Side-chain requirements of a minibinder for a Nocardioides polyketide cyclase family protein

A lone tyrosine, set on a strand among aliphatic and basic neighbours, was the only aromatic residue in the site studied here. The target was a Nocardioides protein of the polyketide cyclase / dehydrase and lipid transport family, possibly a single domain of it, and its partner was a 66-residue minibinder. All structures and changes in binding were predicted by computation, and none was confirmed by measurement.

Target sequence: MRTDVAVTQERLIPTRPAAVWSVVADPAMQERLDGRVRLESSSGADGEVGSGYVLAIRVAPLVKMRLTYDVVEADPESRLVAHVTRKGVRYGEQHAELTSGPDGTLLRWTVVVSVGPVTARIAEQSVAQQLTPWLDAVAREAQAVGPA

Starting binder sequence: MDEDERYRVRLDDGTEYEFRGAEFLRILFLRAAFVANVSDDSDDDDDKRLRAVFKAAFDEFERRNQ

Co-folded model of the target and the binder:
């Protein structure tokens, strides 16, 4: 049977929420955040409920895993939730929550992965270690967005 | 796991890949979701390729953590 593993990390990004949103809500940005990821398709209005996109993740040379993301919740500059599936099967979710403060925007990122109980610890460890460089990339790109 | 450590992974057909630690952990994570959701006897070519890489990566992980 499957269970959900959820990992949350936070990053204070010294810029405005609109800049962070422009990164996390834009499927085309995914390729700039991770060199092993390619955007294969998208539909609907980016960052809105009902929009979706397909990412191809390079696992090894000539070996790719395609994941479909469907946006199910979107509150601009505040909260974005996407469900992740592969070939119609639920793999998990990703959540972005943005909170404005005096020193910038606090981005809280949650990855939920549907895994078997035997592999849950490995999945949790892997997601936690991948989130740090991913959030560093989000921060870099968000800070590269010019002033409002 | 060290992000700069190298992991050499060998498939049953003799193909070898080399992954950095961060890549290797990603492969183990993707495997965790894959094995929970994909039949072991799937005929899909993409599933077969993924299964081969995932098996080899997990075997290497277990070998290193004995």
């Amino acid at each position: 049977m499957r269970t959900d593993v959820a990992v949350t990390q936070e990053r204070l990004i010294p810029t405005r929420p609109a800049a962070v949103w422009s990164v996390v809500a834009d499927p085309a940005m995914q390729e700039r955040l991770d060199g092993r990821v390619r955007l294969e398709s998208s539909s609907g209005a980016d960052g809105e409920v009902g929009s979706g996109y397909v990412l191809a993740i390079r696992v090894a040379p000539l070996v790719k895993m395609r994941l479909t993301y469907d946006v199910v919740e979107a509150d601009p500059e505040s909260r974005l939730v996407a469900h992740v599936t592969r070939k119609g099967v639920r793999y998990g979710e990703q959540h972005a929550e943005l909170t404005s403060g005096p020193d910038g925007t606090l981005l809280r990122w949650t990855v939920v992965v549907s895994v078997g109980p035997v592999t849950a610890r490995i999945a949790e460890q892997s997601v936690a270690q991948q989130l740090t460089p991913w959030l560093d990339a989000v921060a870099r790109e968000a800070q590269a967005v010019g002033p409002a | 796991m060290d992000e700069d450590e190298r992991y050499r992974v060998r498939l049953d057909d003799g193909t070898e890949y080399e992954f950095r630690g961060a890549e290797f952990l990603r492969i183990l994570f993707l495997r965790a979701a894959f094995v929970a959701n994909v039949s072991d006897d799937s005929d899909d070519d993409d599933d077969k390729r993924l299964r081969a890489v995932f098996k080899a990566a997990f075997d290497e992980f277990e070998r290193r953590n004995q």

In the starting model, the binder's first helix ran from target R36 to that tyrosine, Y91. Its second helix lay against target V59, V63 and M65, while its acidic residues paired with target R66, R86 and K87. Its second strand covered target A60 and P61. Each mutant was made from, and compared with, the best design so far, termed the incumbent.

1. F54L shortened a second-helix residue that only grazed target V59 and M65. Predicted binding deteriorated sharply relative to the incumbent. L54 made no persistent contact, and binder L28, F34 and N37 lost their packing against target I122, M65 and Y91, respectively. These scattered losses suggested that the ring had helped to position the first helix.

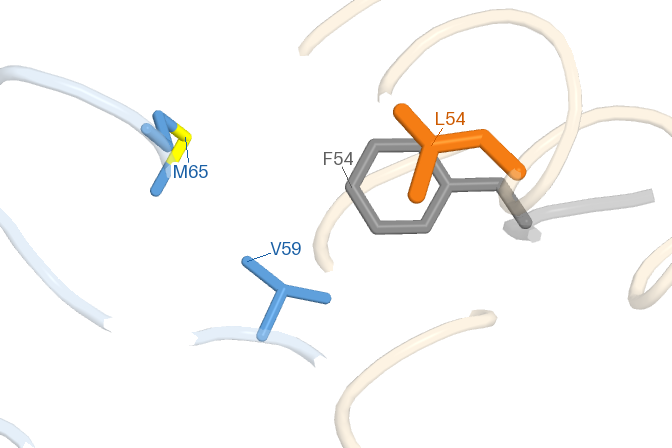
F54L near target V59 and M65, with the old side chain in gray, the new one in orange and target residues in blue. Only one of the repeated predictions is pictured each time, with dashes for its possible hydrogen bonds; only those that persist from model to model count as bonds in the text.

2. N37V replaced a first-helix amide that hydrogen-bonded to target R2 and rested against R2, V89 and Y91. The mutant's predicted grip on the target loosened greatly. No reliable bound arrangement emerged, but valine cannot form a side-chain hydrogen bond and is less comfortable in a helix than many residues, and either property may have contributed.

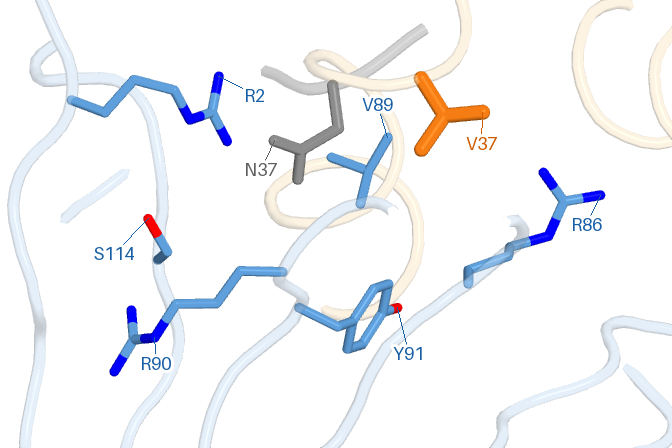
N37V with target R2, R86, V89, R90, Y91 and S114.

3. F54Q put a polar side chain in place of the ring at the fringe of target V59 and M65. This mutant was predicted to engage the target far less strongly than the incumbent did. It could not be placed with confidence. Since neither leucine nor glutamine served, position 54 appeared to need aromatic bulk.

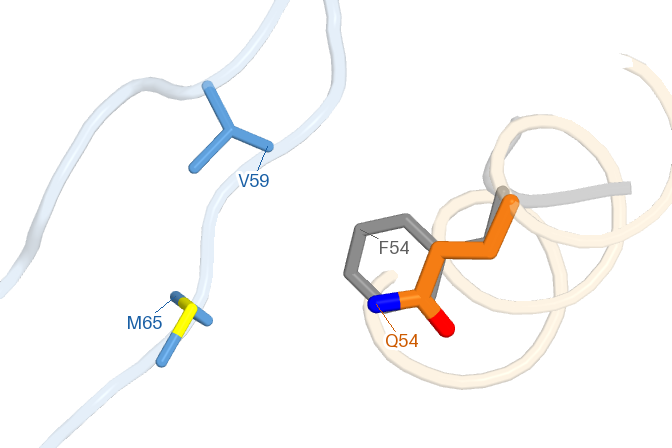
F54Q beside target V59 and M65.

4. A32R+D47L+F58L altered an alanine lying against target V115 and T119, an aspartate paired with target R86 and K87, and a phenylalanine with no stable target contact. By the calculation, the combination probably impaired binding severely. No dependable complex was obtained. Crowding by the new arginine and loss of the salt bridges were both plausible causes, but the mutations could not be judged separately.

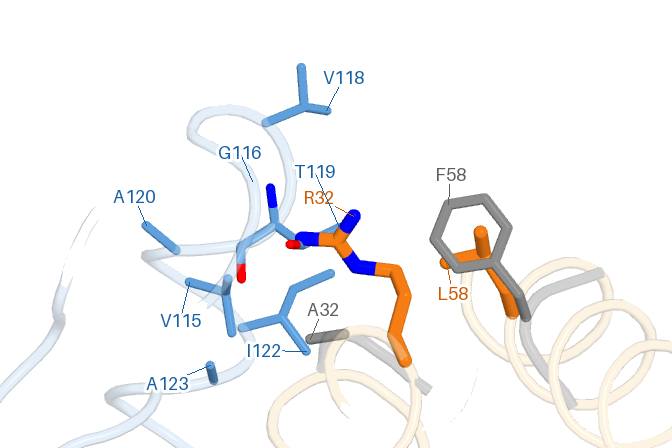
A32R and F58L, laid onto the earlier design's pose, near target V115, T119, I122 and A123.

5. Y17F+F19L+L50F changed two strand residues, Y17 on target A60 and P61 and F19 on A60, along with a second-helix leucine touching target V59, V63 and M65. Assessed computationally, the mutant underperformed the incumbent. F17 shifted to target P61 and L62, L19 moved to P61, and F50 retained only V63. Despite some new contacts elsewhere, binder A32 and A36 left target V115, suggesting a less favorable seating overall.

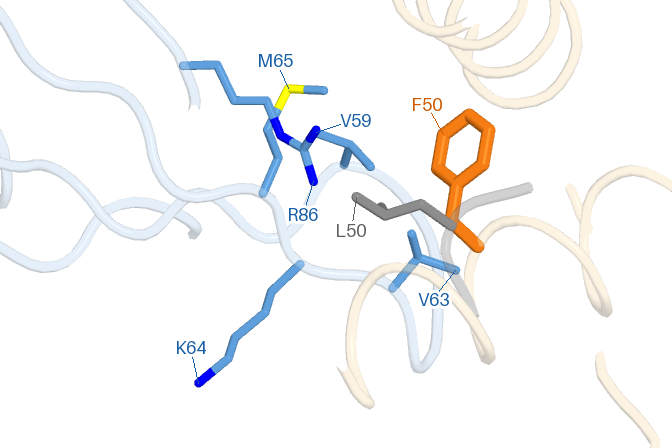
L50F with target V59, V63, K64, M65 and R86.

6. A33L enlarged a first-helix residue whose methyl group touched target Y91. It left the design a much stronger predicted binder and was carried forward. L33 kept Y91 and reached target V113 and V115, while binder F54 settled onto target V59. Leucine probably filled a hydrophobic space that alanine had left open, outweighing the loss of binder R26's hydrogen bond to target Q130 and of L28's contact with target I122.

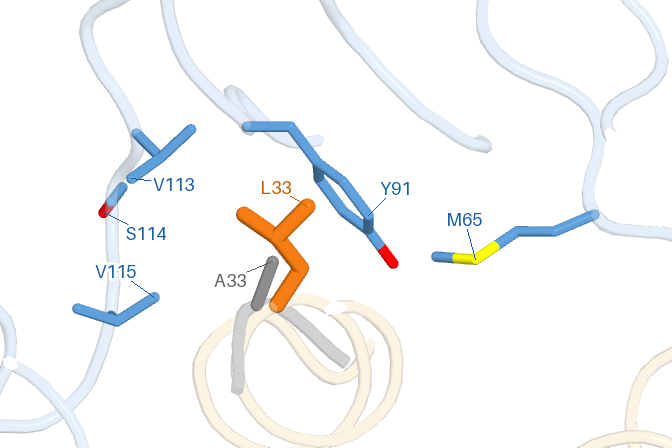
A33L among target M65, Y91, V113, S114 and V115.

7. N37H replaced an asparagine that now hydrogen-bonded to target R2 and S114 and lay against V89 and Y91. Predicted binding improved, and the mutant became the incumbent. H37 kept the bond to target R2, formed one to the R90 backbone in place of those to S114, and nestled against R2, V89, Y91 and S114. Unlike valine, histidine offers polar atoms on a flat ring, which probably suited this partly polar, partly aromatic patch.

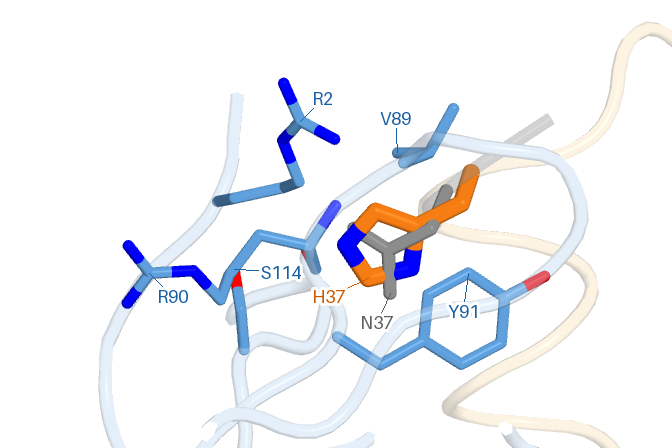
N37H with target R2, V89, R90, Y91 and S114.

8. F19Y+D46E+F58W modified a strand residue that brushed target V59 and A60, a second-helix aspartate paired with target R66, and a ring with no lasting target contact. The modelled grip tightened, and all three mutations were retained. Y19 hydrogen-bonded to the backbone of target V59, E46 bridged to both R66 and R86, and W58 reached target T119 and I122. Added reach may have helped at each position, although their shares of the gain were unresolved.

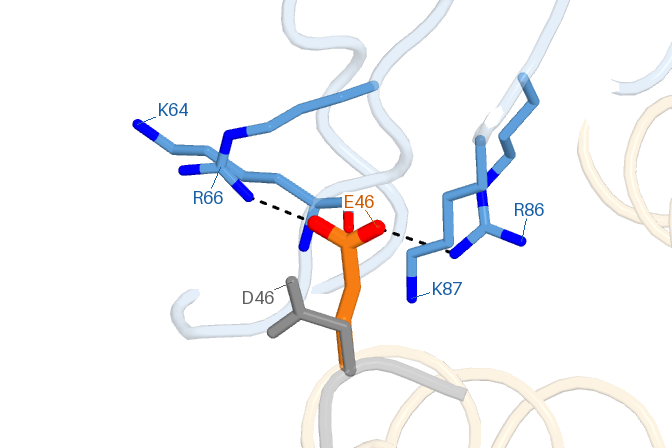
D46E beside target K64, R66, R86 and K87.

9. L33I+D44E+L50M made conservative exchanges at L33, on target Y91 and V113; at D44, a loop residue paired with target K87; and at L50, on target V59, V63 and M65. The mutant was predicted to engage the target less strongly than the incumbent did. I33 traded target V113 for M65, M50 lost V59, and E44 kept its salt bridge. Poorer hydrophobic fit seemed the likeliest cause, without singling out either leucine.

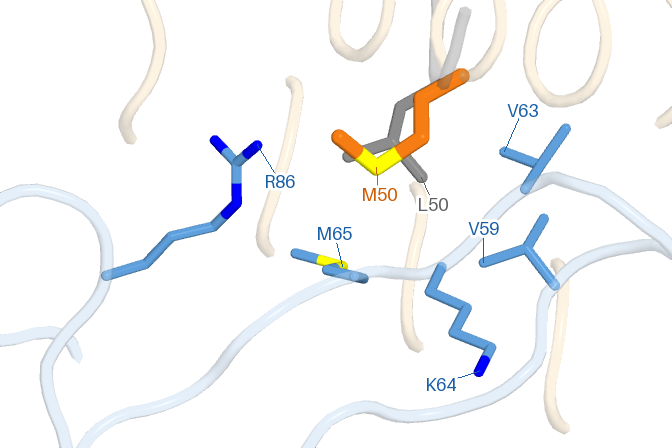
L50M with target V59, V63, K64, M65 and R86.

10. A32N+E46Y+F61M replaced the alanine against target V115 and T119, the glutamate bridging target R66 and R86, and a phenylalanine on target I122. Together they were predicted to impair binding greatly. N32 merely skimmed target I122, Y46 leaned on R66 without a complementary charge, and M61 held no steady contact. Binder L25 also lost its backbone hydrogen bond to target S126, so the damage may have had several sources.

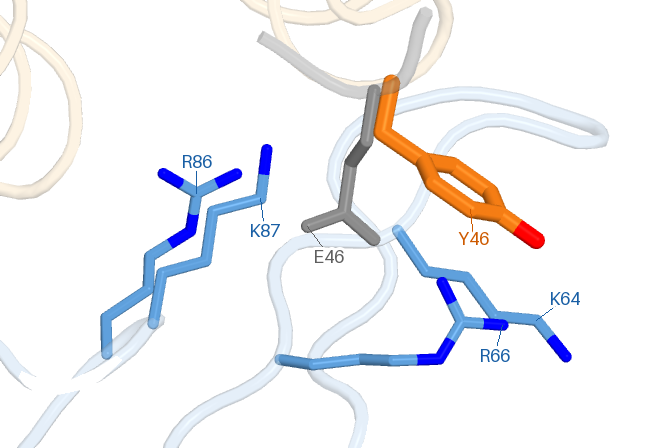
E46Y near target K64, R66, R86 and K87.

11. F34A removed a first-helix ring that rested on target M65. On computational assessment, this binder fell short of the incumbent. A34 scarcely reached target M65 and Y91, and the links from binder L25, E46 and F54 to target S126, R86 and V59 lost a hydrogen bond, a salt bridge and packing, respectively. The ring probably both covered the methionine and steadied the surrounding interface.

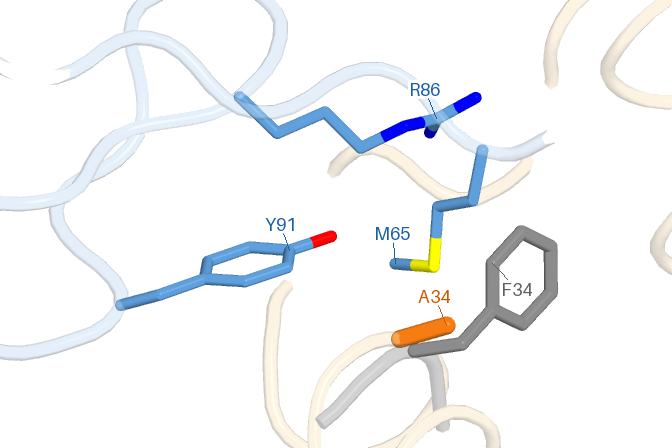
F34A with target M65, R86 and Y91.

12. E23Q+F34V+E46D neutralized the partner of target R36, shrank the residue on target M65, and shortened the acid paired with target R66 and R86. The set left the design a far weaker predicted binder. With no trustworthy model of the complex, contacts offered no explanation, although the result was consistent with the earlier cost of removing the F34 ring.

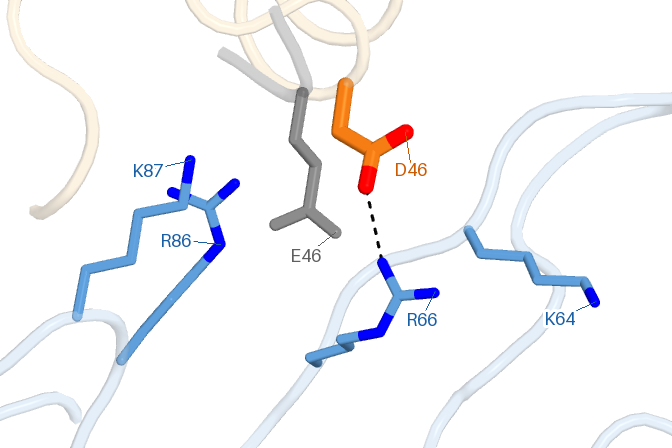
E46D beside target K64, R66, R86 and K87.

13. E5V changed a loop residue near the binder's amino terminus that had no regular contact with the target. Predicted binding held steady, and the incumbent was kept. V5 likewise stayed clear of the target, which presumably explained why exchanging a charge for a hydrophobic group mattered so little.

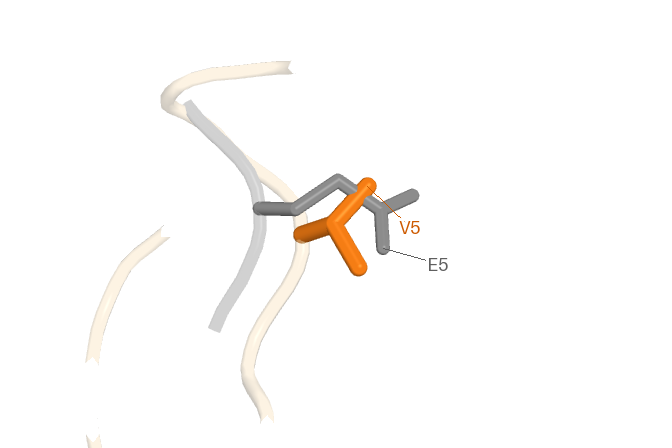
E5V, with no target residue close enough to be drawn.

14. E3S shortened a residue in the same loop that only glanced off target Q129. The computed grip neither tightened nor loosened, and the mutation was not adopted. S3 had no persistent partner, suggesting that the glutamate's marginal contact had contributed little.

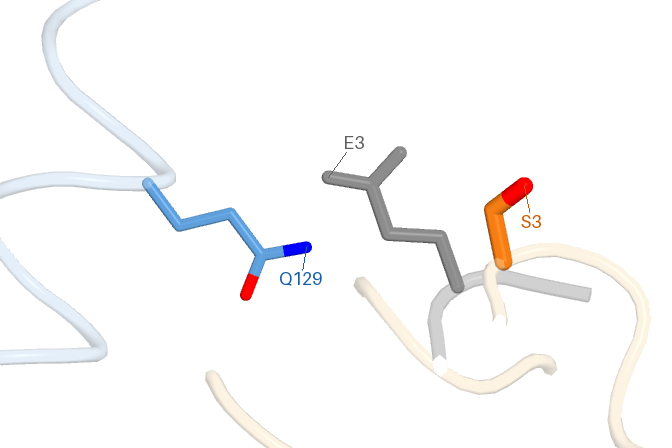
E3S near target Q129.

15. Y17L replaced the strand tyrosine lying over target A60 and P61. The mutant was expected to engage the target about as strongly as the incumbent, which stayed in place. L17 kept only A60, while binder R26 regained its hydrogen bond to target Q130. Either the proline contact was dispensable or the restored bond offset its loss.

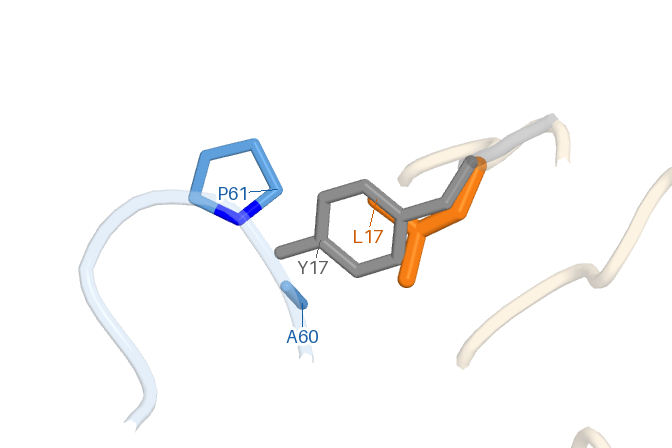
Y17L against target A60 and P61.

16. R26F removed a first-helix arginine that touched target Q130 and lay against the like-charged target R36. According to the prediction, it probably made no difference to binding, and it was not retained. F26 kept both neighbours and added target I57, but binder E23 lost its salt bridge to R36. Relief of repulsion and added packing may have been cancelled by that loss.

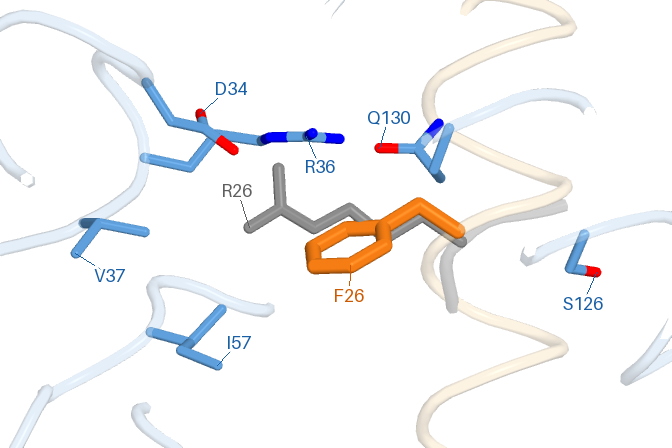
R26F among target D34, R36, V37, I57, S126 and Q130.

17. F29M exchanged a first-helix ring set against target V113, A123, S126 and V127 for a flexible chain. When modelled, the binder performed like the incumbent and did not replace it. M29 kept only target S126, and binder W58 lost target T119, although L33 gained target V115. The contacts did not readily explain why so much lost packing was tolerated.

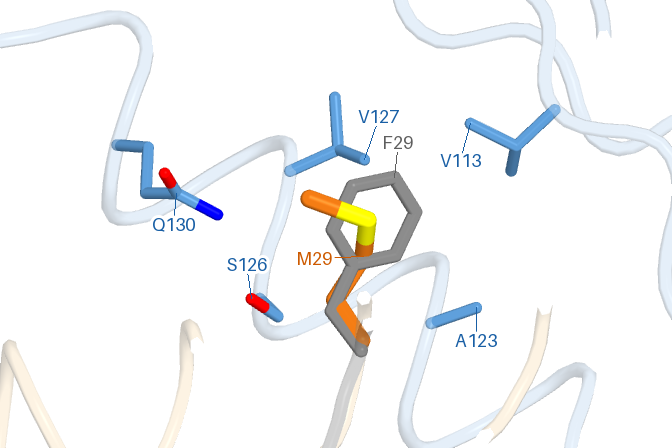
F29M with target V113, A123, S126, V127 and Q130.

18. E3S+E23Q+E46D altered the glutamates that skimmed target Q129, paired with target R36, and bridged target R66 and R86. The combination left an equally good predicted binder, and the incumbent stood. Q23 still touched R36, D46 only brushed its basic neighbours, and binder R26 moved away from R36 and hydrogen-bonded to target Q130. This tolerance implicated F34V in mutant 12 and hinted that the gain in mutant 8 owed more to F19Y or F58W than to D46E, though none of these was tested alone.

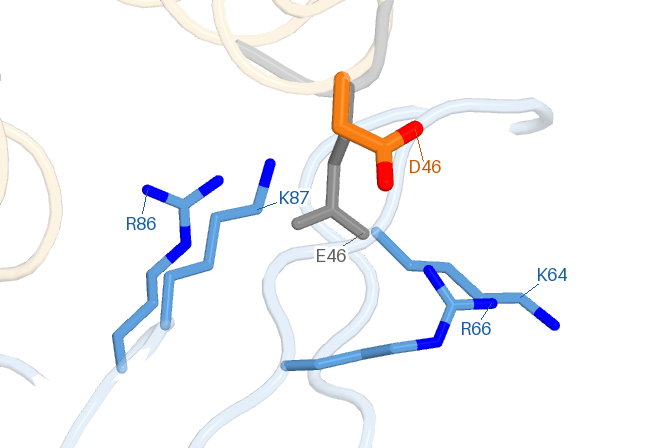
E46D with target K64, R66, R86 and K87.

19. D44E lengthened the loop acid paired with target K87. Predicted binding was essentially unchanged, and the mutation was not carried forward. E44 preserved the salt bridge, so either length seemed acceptable there. The decline in mutant 9 was therefore more plausibly due to L33I, L50M or both.

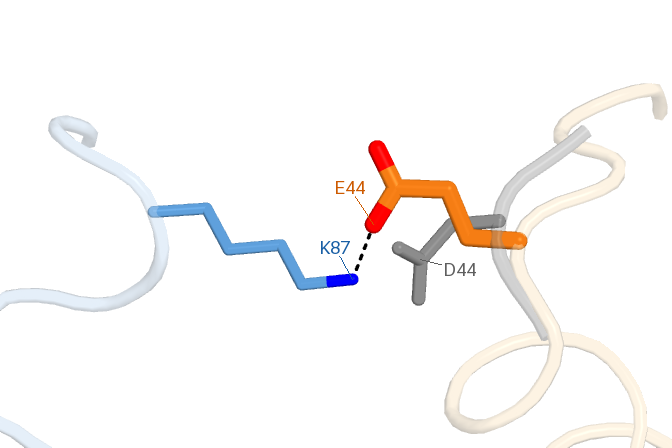
D44E beside target K87.

The best design overall was mutant 8, which carried F19Y+A33L+N37H+D46E+F58W. It was predicted to bind far better than the starting design, and its interface was modelled with confidence.

Final binder sequence: MDEDERYRVRLDDGTEYEYRGAEFLRILFLRALFVAHVSDDSDDDEDKRLRAVFKAAWDEFERRNQ

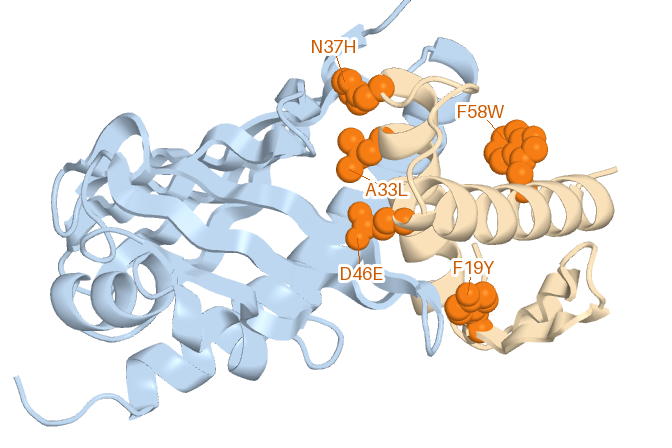
The whole final complex, with the target in pale blue, the binder in pale orange and the side chains that differ from the start as orange spheres.

Taken together, the predictions favored a first helix fitted closely to the surface around target Y91. Binder position 33 was best served by leucine, reaching target Y91 and V113, and position 37 by histidine, which combined packing with a hydrogen bond to target R2. Phenylalanine was preferred at binder positions 34 and 54, over target M65 and V59. Evidence from combined mutations also supported a small residue at 32, leucine at 50, a tyrosine at 19 bonding to the target backbone, and a tryptophan at 58 against target T119 and I122.

Acids at binder positions 44, 46 and 47 complemented target R66, R86 and K87, with their length appearing to matter little at 44 and 46. Binder positions 3, 5, 17, 23, 26 and 29 each tolerated a substitution without predicted gain. The predictions argued against shrinking the rings at 34 and 54 or placing valine at 37 and, less certainly, against enlarging position 32, reshaping the leucines at 33 and 50, or removing the charge at 46 or 47.